The binder covers a largely acidic surface on a DUF1694 domain-containing protein from Fusobacteriota, where a helix, a neighbouring strand and nearby loops place hydrophobic side chains among glutamates and aspartates. It is a 64-residue minibinder that meets this surface with its first and third helices. All structures and effects on binding described here come from computation, not from experiment.

Target sequence: MNHLDLFDEKEKKMKQLYSIQHQKKYYLDEYRERVIIALKIDQLVEDEVYLEIIEAMKSNHAKLLKLRRDVGLKYLKPYIKEAEKLEFRYELVDGLSYLGDIGLVVVSDKSLDNEDDELVVRDMDQDFLDAGLGYEFSKNQNKSICNECYLKIEDKLPSYLNKFKRLNIIDKLLGTKCPVCRDRKKLGGNE

Starting binder: MLSDLPRAKARRIFSRVRRIARRTGRGPGPSIEEALRILDEYLSRGLPPREAMRRALDEFLRAR

Modelled complex:
């Protein structure tokens, strides 16, 4: 190992430490391994409470619900009511010092093996509707779709592109049809 | 048509809740397909979808 390798290892450790400090600012002052699950602010303003949050508060080692105050009490109240029904402790925290758009976390009293898990609940259906693409896209995740639909996802929601495959010429010759286009016709029929 | 969307959403919820249970020290519990079967049973009894889902989640996680 030469001196450049030693500098690389020290620099990597320092970057890891800075990343850990950023994680705390991102997760409302909690280490990532202490987060059971999280919601973004734009999920908190939706009409219904996410059931995953209720179940997380019931889970083993769940100790605290943290809610970002600057989201507004109107949107936090449904989650507070669920916590009160469960006699689960909650805390409203000041959002001015935090990074990102996490508005709620459920905190564990012990470290969890969270390394590769996605802790933020994703509502794929809503993401596609907001992008103007509709339920026919999110319904057909993990399927092969035509190039036209694939390019629409690439243009509007590139972060979801890995959830779709592209039909090739052999698939088309075998009669495989794009499920997004098929479902769009059903939704847009003379109904 | 739109009837398929609630089932896909339910599967995602069960999947996330199962991962939460695993990370917090519970076993894997029943399969996602068994959870969906439980949900279908409550829906067939006429329960509103949200209540059916809540009850199915309770059974899905109860015996560990």
């Amino acid at each position: 190992m030469n001196h450049l390798d030693l500098f690389d290892e020290k620099e990597k450790k320092m970057k890891q430490l800075y990343s850990i400090q950023h994680q705390k600012k991102y997760y409302l002052d909690e280490y990532r391994e202490r987060v059971i699950i999280a919601l973004k602010i734009d999920q908190l303003v939706e009409d219904e409470v996410y059931l995953e949050i209720i179940e997380a508060m019931k889970s083993n080692h769940a100790k605290l619900l943290k809610l970002r105050r600057d989201v507004g009490l109107k949107y936090l109240k449904p989650y507070i009511k669920e916590a009160e029904k469960l006699e689960f402790r909650y805390e409203l925290v000041d959002g001015l010092s935090y990074l990102g758009d996490i508005g709620l976390v459920v905190v564990s009293d012990k470290s969890l093996d969270n390394e590769d898990d996605e802790l933020v609940v994703r509502d794929m259906d809503q993401d596609f509707l907001d992008a103007g693409l509709g339920y026919e896209f999110s319904k057909n995740q993990n399927k092969s779709i035509c190039n036209e639909c694939y390019l629409k996802i690439e243009d509007k929601l590139p972060s979801y592109l890995n959830k779709f495959k592209r039909l090739n010429i052999i698939d088309k010759l075998l009669g495989t049809k794009c499920p997004v286009c098929r479902d769009r016709k059903k939704l847009g029929g003379n109904e | 048509m739109l009837s398929d969307l609630p089932r896909a959403k339910a599967r995602r919820i069960f999947s996330r809740v199962r991962r939460i249970a695993r990370r917090t020290g519970r076993g894997p519990g029943p399969s996602i397909e068994e959870a969906l079967r439980i949900l279908d049973e409550y829906l067939s009894r006429g329960l509103p979808p949200r209540e059916a889902m809540r009850r199915a989640l309770d059974e899905f996680l109860r015996a560990r």

Each round edits the parent sequence, meaning the best design so far, and is compared with it. Replacements always refer to the binder.

## Round 1: R19K

R19, on the first helix, only grazes target D117. With lysine there, the modelled interface is essentially unchanged, and the parent stays. K19 finds no lasting partner, suggesting that little depends on that glancing contact.

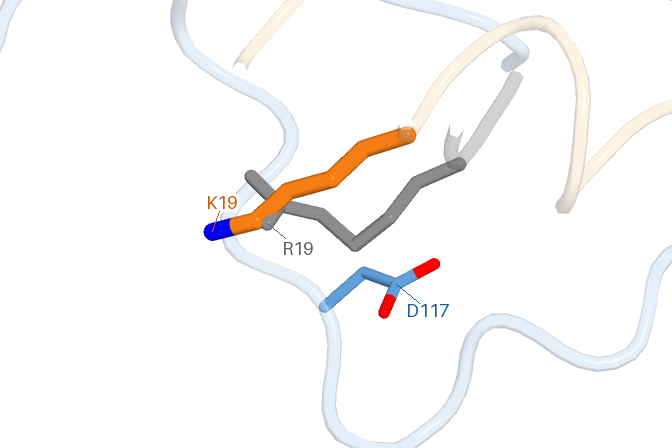
R19K near target D117, with the old side chain gray, the new one orange and target residues blue. Only one of the repeated predictions is pictured each time, with dashes for its possible hydrogen bonds; only those that persist from model to model count as bonds in the text.

## Round 2: R23L

One turn along, R23 hydrogen-bonds to target N114 and the I36 backbone, and forms a salt bridge with D117. The leucine variant outperforms in silico and becomes the parent sequence. L23 gives up those polar bonds but still rests against N114 and D117. Perhaps arginine's bonds do not repay the cost of stripping water from its charge.

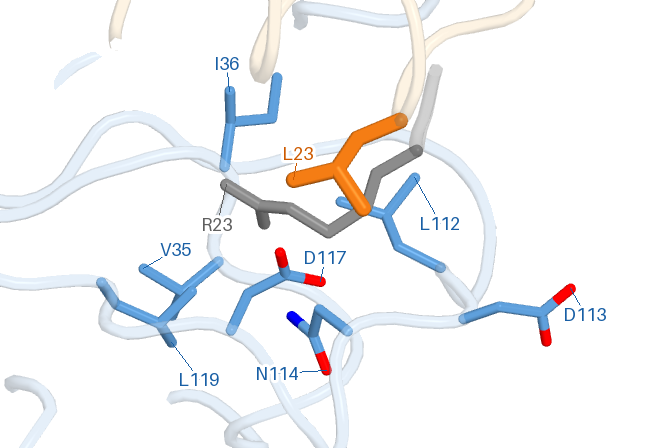
R23L among target I36, N114, D117 and L119.

## Round 3: V17R

Arginine replaces V17, a first-helix residue lying against target E52 and E55. By the model, this design is far less likely to bind. No reliable placement emerges for it. Although the charges look complementary, the space probably suits only a compact side chain.

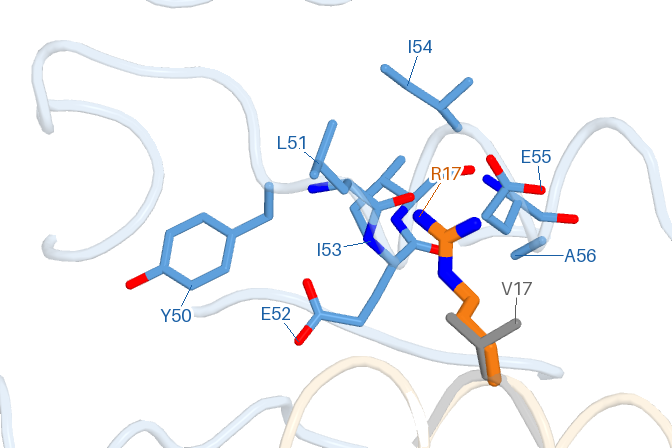
V17R overlaid on the parent's pose, beside target E52, E55 and A56.

## Round 4: L57V

On the third helix, L57 leans on target L51 and E55. Shortening it to valine makes the modelled interface deteriorate sharply. V57 reaches only E55, the binder shifts, and binder R50 also loses L51. Leucine's reach appears necessary to cover this hydrophobic spot.

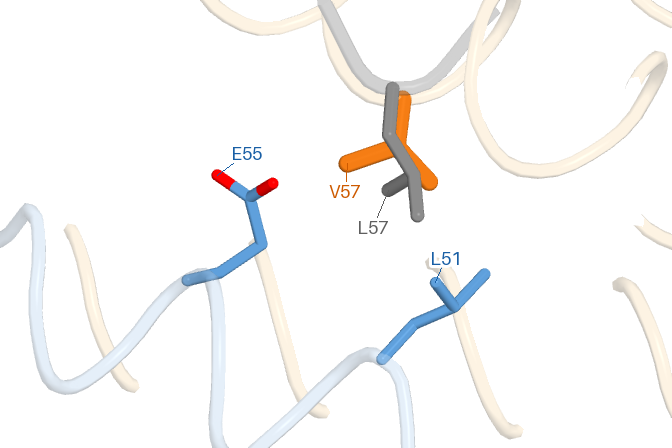
L57V facing target L51 and E55.

## Round 5: S15A, L23R, I38V and R50N

Binder S15 and I38 have no stable target contacts, while L23 touches target N114 and D117. R50, on the third helix, pairs with target E48, hydrogen-bonds to the V49 backbone and lies against L51. Together, the replacements underperform in silico.

R23 recovers its polar bonds, but N50 holds nothing and the binder moves. Undoing the earlier gain and removing R50 could both contribute, though their effects cannot be separated here.

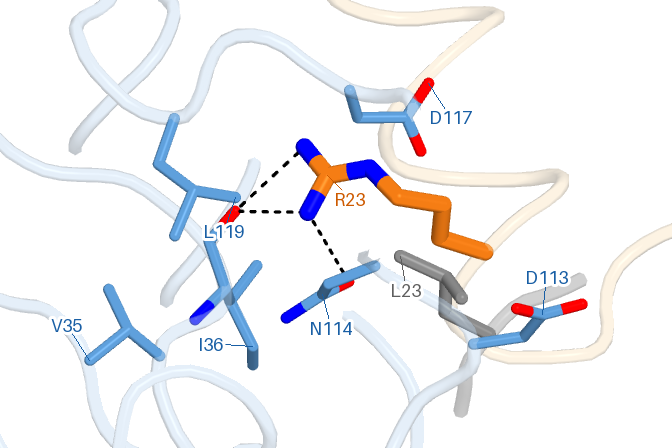
L23R with target I36, N114 and D117.

## Round 6: I20V

I20, on the first helix, nestles among target I36, I37 and A56. With valine, the design is less likely to bind, by the model. V20 keeps I36 and A56 but loses I37, and target E48 trades its salt bridge from binder R50 to K9. The smaller side chain probably fills this hydrophobic patch less well.

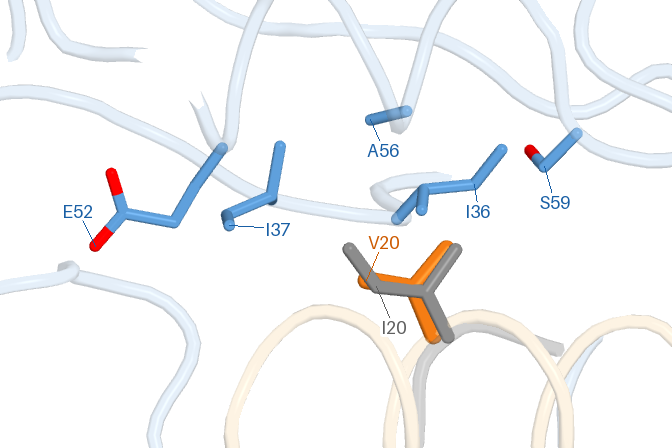
I20V among target I36, I37 and A56.

## Round 7: M53E

Glutamate replaces M53, a third-helix residue resting on target L51. The variant underperforms heavily in silico, with no dependable bound arrangement. A likely cause is the negative charge pressed against leucine on an already acidic surface.

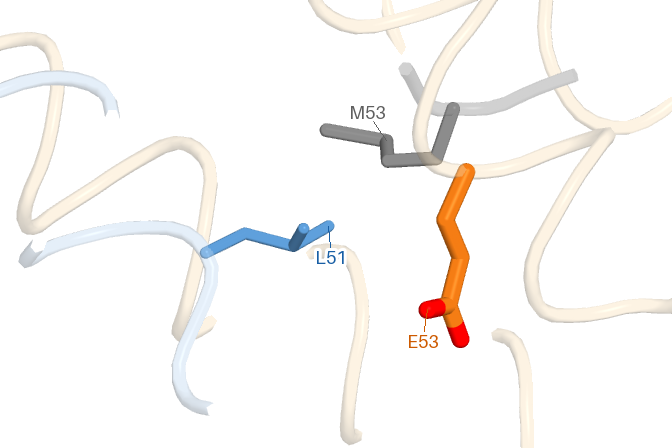
M53E next to target L51.

## Round 8: T24A

Near the end of the first helix, T24 contacts target I36, S59 and N60. Alanine leaves the design much less likely to bind, by the model, and its position on the target becomes uncertain. Threonine's branched side chain may seat this end of the helix in a way that a lone methyl cannot.

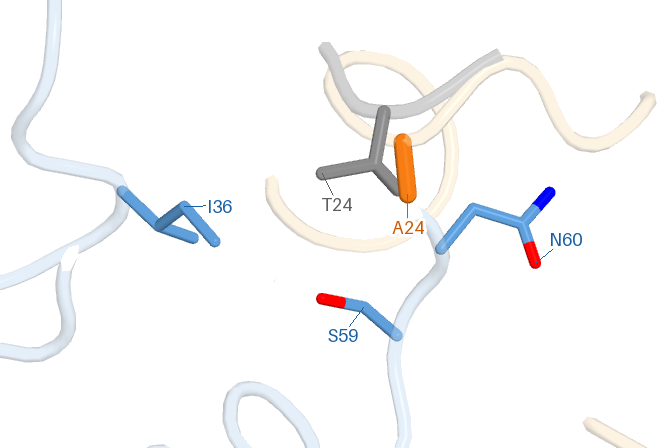
T24A overlaid on the parent's pose, with target I36, S59 and N60.

## Round 9: S15A

S15, with no persistent target partner, now changes alone. The modelled interface improves, and A15 joins the parent sequence. Alanine makes no lasting contact either, so contacts do not explain the gain. Its greater preference for helices may steady the first helix.

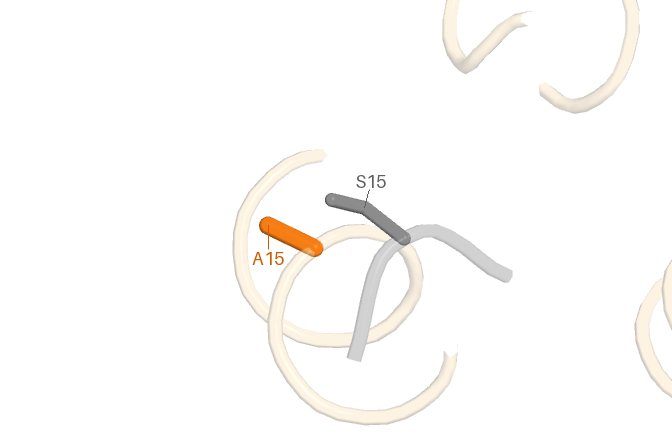
S15A, with no target residue near enough to draw.

## Round 10: R50Q

Glutamine replaces R50, which engages target E48, L51 and the V49 backbone. The modelled interface deteriorates markedly. Q50 merely brushes V49 and L51, while binder K9 picks up E48. In this parent, a shorter, neutral side chain seems unable to stand in for arginine's salt bridge and hydrogen bond.

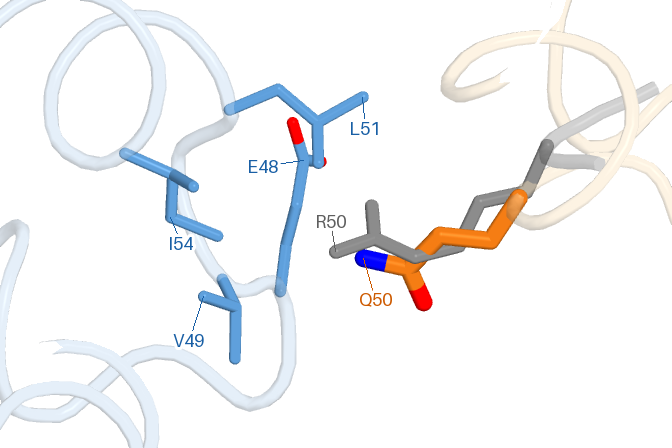
R50Q beside target E48, V49, L51 and I54.

## Round 11: I20Y

I20, now touching target I36 and A56, becomes tyrosine. In silico, the variant underperforms by a wide margin, and it cannot be placed with confidence. The ring is probably too bulky. Taken with valine, this suggests a site closely matched to isoleucine's size.

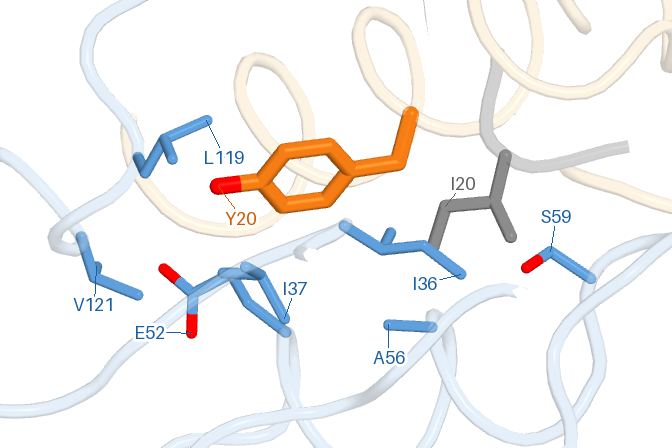
I20Y among target I36, I37, A56 and V121.

## Round 12: D58H

Binder D58, on the third helix, forms a salt bridge with target K58 but sits near the like-charged E55. Histidine makes the design less likely to bind, by the model. H58 has no regular contact, and binder R19 loses a hydrogen bond to the target E118 backbone. The salt bridge apparently outweighs the nearby repulsion.

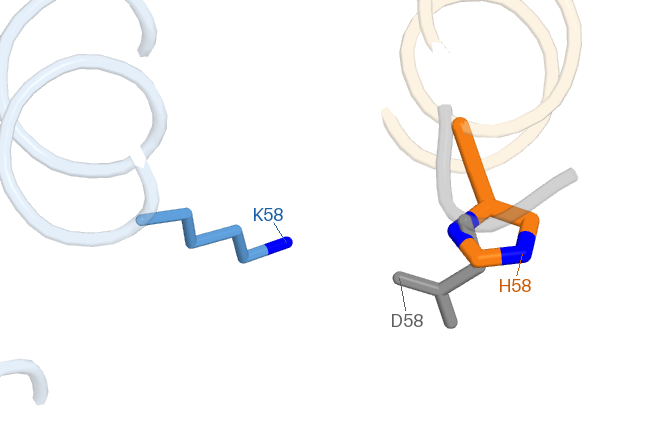
D58H opposite target K58.

## Round 13: L2T, R16N, I20G and L61K

Binder L2 has no fixed partner. R16, on the first helix, lies against target E52 and V121 and forms salt bridges with E52 and D123. I20 covers target I36 and A56, and L61, on the third helix, touches target E55. The combination underperforms in silico.

N16 keeps the packing without the salt bridges, T2 and G20 hold nothing, and K61 skims target E55 and K58. The binder shifts and forms other salt bridges, which may partly offset the losses at positions 16 and 20.

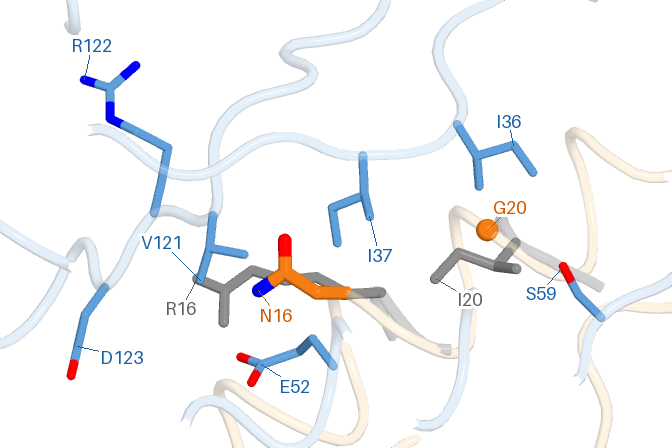
R16N and I20G with target I36, E52, V121 and D123.

## Round 14: R16L

Here R16, the partner of target E52, V121 and D123, changes by itself. With leucine, the modelled interface deteriorates severely. L16 touches target I37, E52 and V121, but its salt bridges are gone, the binder moves, and binder R12 loses D123 too. Hydrophobic contact seems a poor substitute for positive charge here.

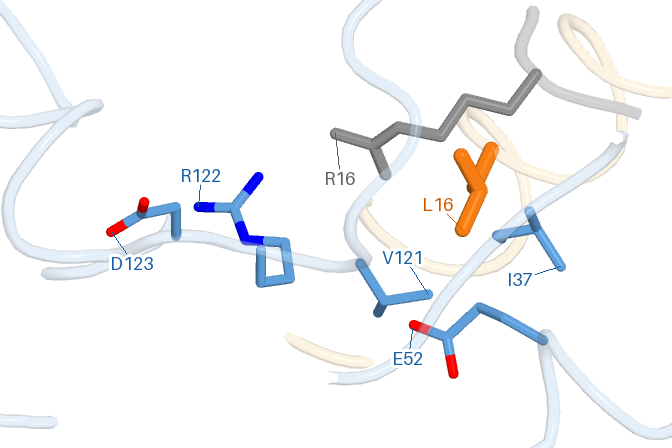
R16L among target I37, E52, V121 and D123.

## Round 15: P6A, R26Q, L61M and A63R

R26, in the loop after the first helix, rests on target N60, and L61 on target E55. Binder P6 and A63 make no sustained contact. The new design is more likely to bind, by the model, and all four replacements enter the parent sequence.

Q26 stays against N60 and adds a hydrogen bond to its backbone. M61 only grazes E55, while A6 and R63 have no stable partners. The new bond may help, as may removing a helix-straining proline, but no replacement is tested alone.

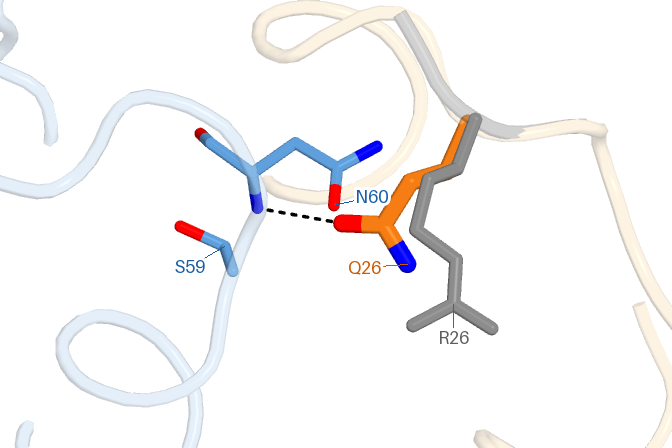
R26Q beside target S59 and N60.

## Round 16: R50Q

In the new parent, R50 still engages target E48, V49 and L51. This time glutamine performs about equally in silico, and the parent is kept. Q50 has no lasting contact. The contacts do not explain the contrast with round 10, though the intervening replacements may make the binder less reliant on R50.

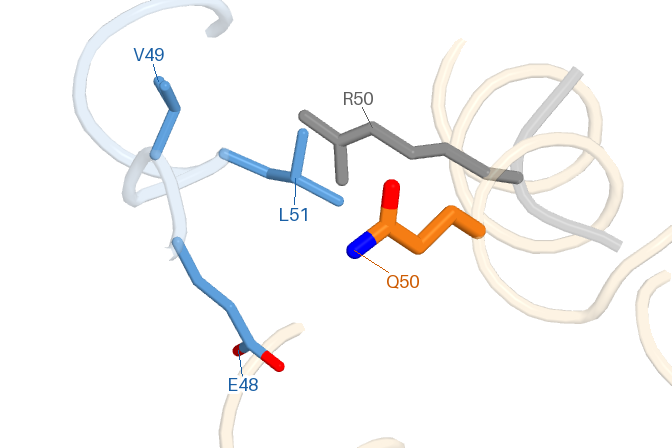
R50Q near target E48, V49 and L51.

## Round 17: L5P

L5, early in the first helix, touches target A131 and K156. Proline leaves the design about as likely to bind, by the model, so leucine stays. P5 loses those contacts, suggesting that they are peripheral, and proline is often tolerated at the start of a helix.

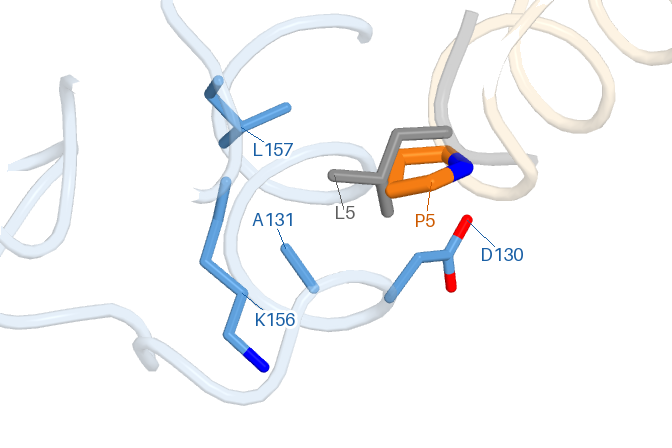
L5P with target D130, A131, K156 and L157.

## What this target wants

The best design comes from round 15 and carries P6A, S15A, R23L, R26Q, L61M and A63R. It far outperforms the start in silico, with a confidently predicted interface.

Final binder: MLSDLARAKARRIFARVRRIARLTGQGPGPSIEEALRILDEYLSRGLPPREAMRRALDEFMRRR

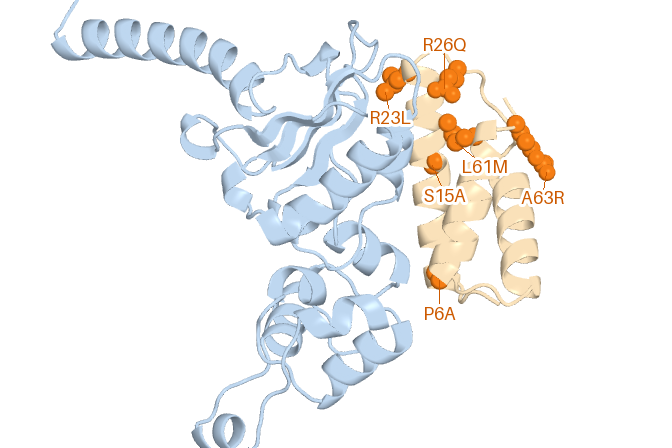
The whole final complex, with the target pale blue, the binder pale orange and side chains that differ from the start as orange spheres.

The predictions favor closely fitted side chains on the binder's first helix: compact V17 against target E52 and E55, I20 on target I36 and A56, and T24 by target S59 and N60. On the third helix, they favor long hydrophobic residues, M53 and L57, over target L51.

They also favor specific charge pairs, binder R16 with target E52 and binder D58 with target K58, while the value of binder R50 depends on the surrounding sequence. Leucine is preferred to arginine at binder position 23, and alanine to serine at 15. Positions 5 and 19 tolerate the replacements tried.

The changes to avoid, by the model, are bulk at binder positions 17 and 20, shorter side chains at 20, 24 and 57, an acid at 53, and loss of charge at 16 or 58.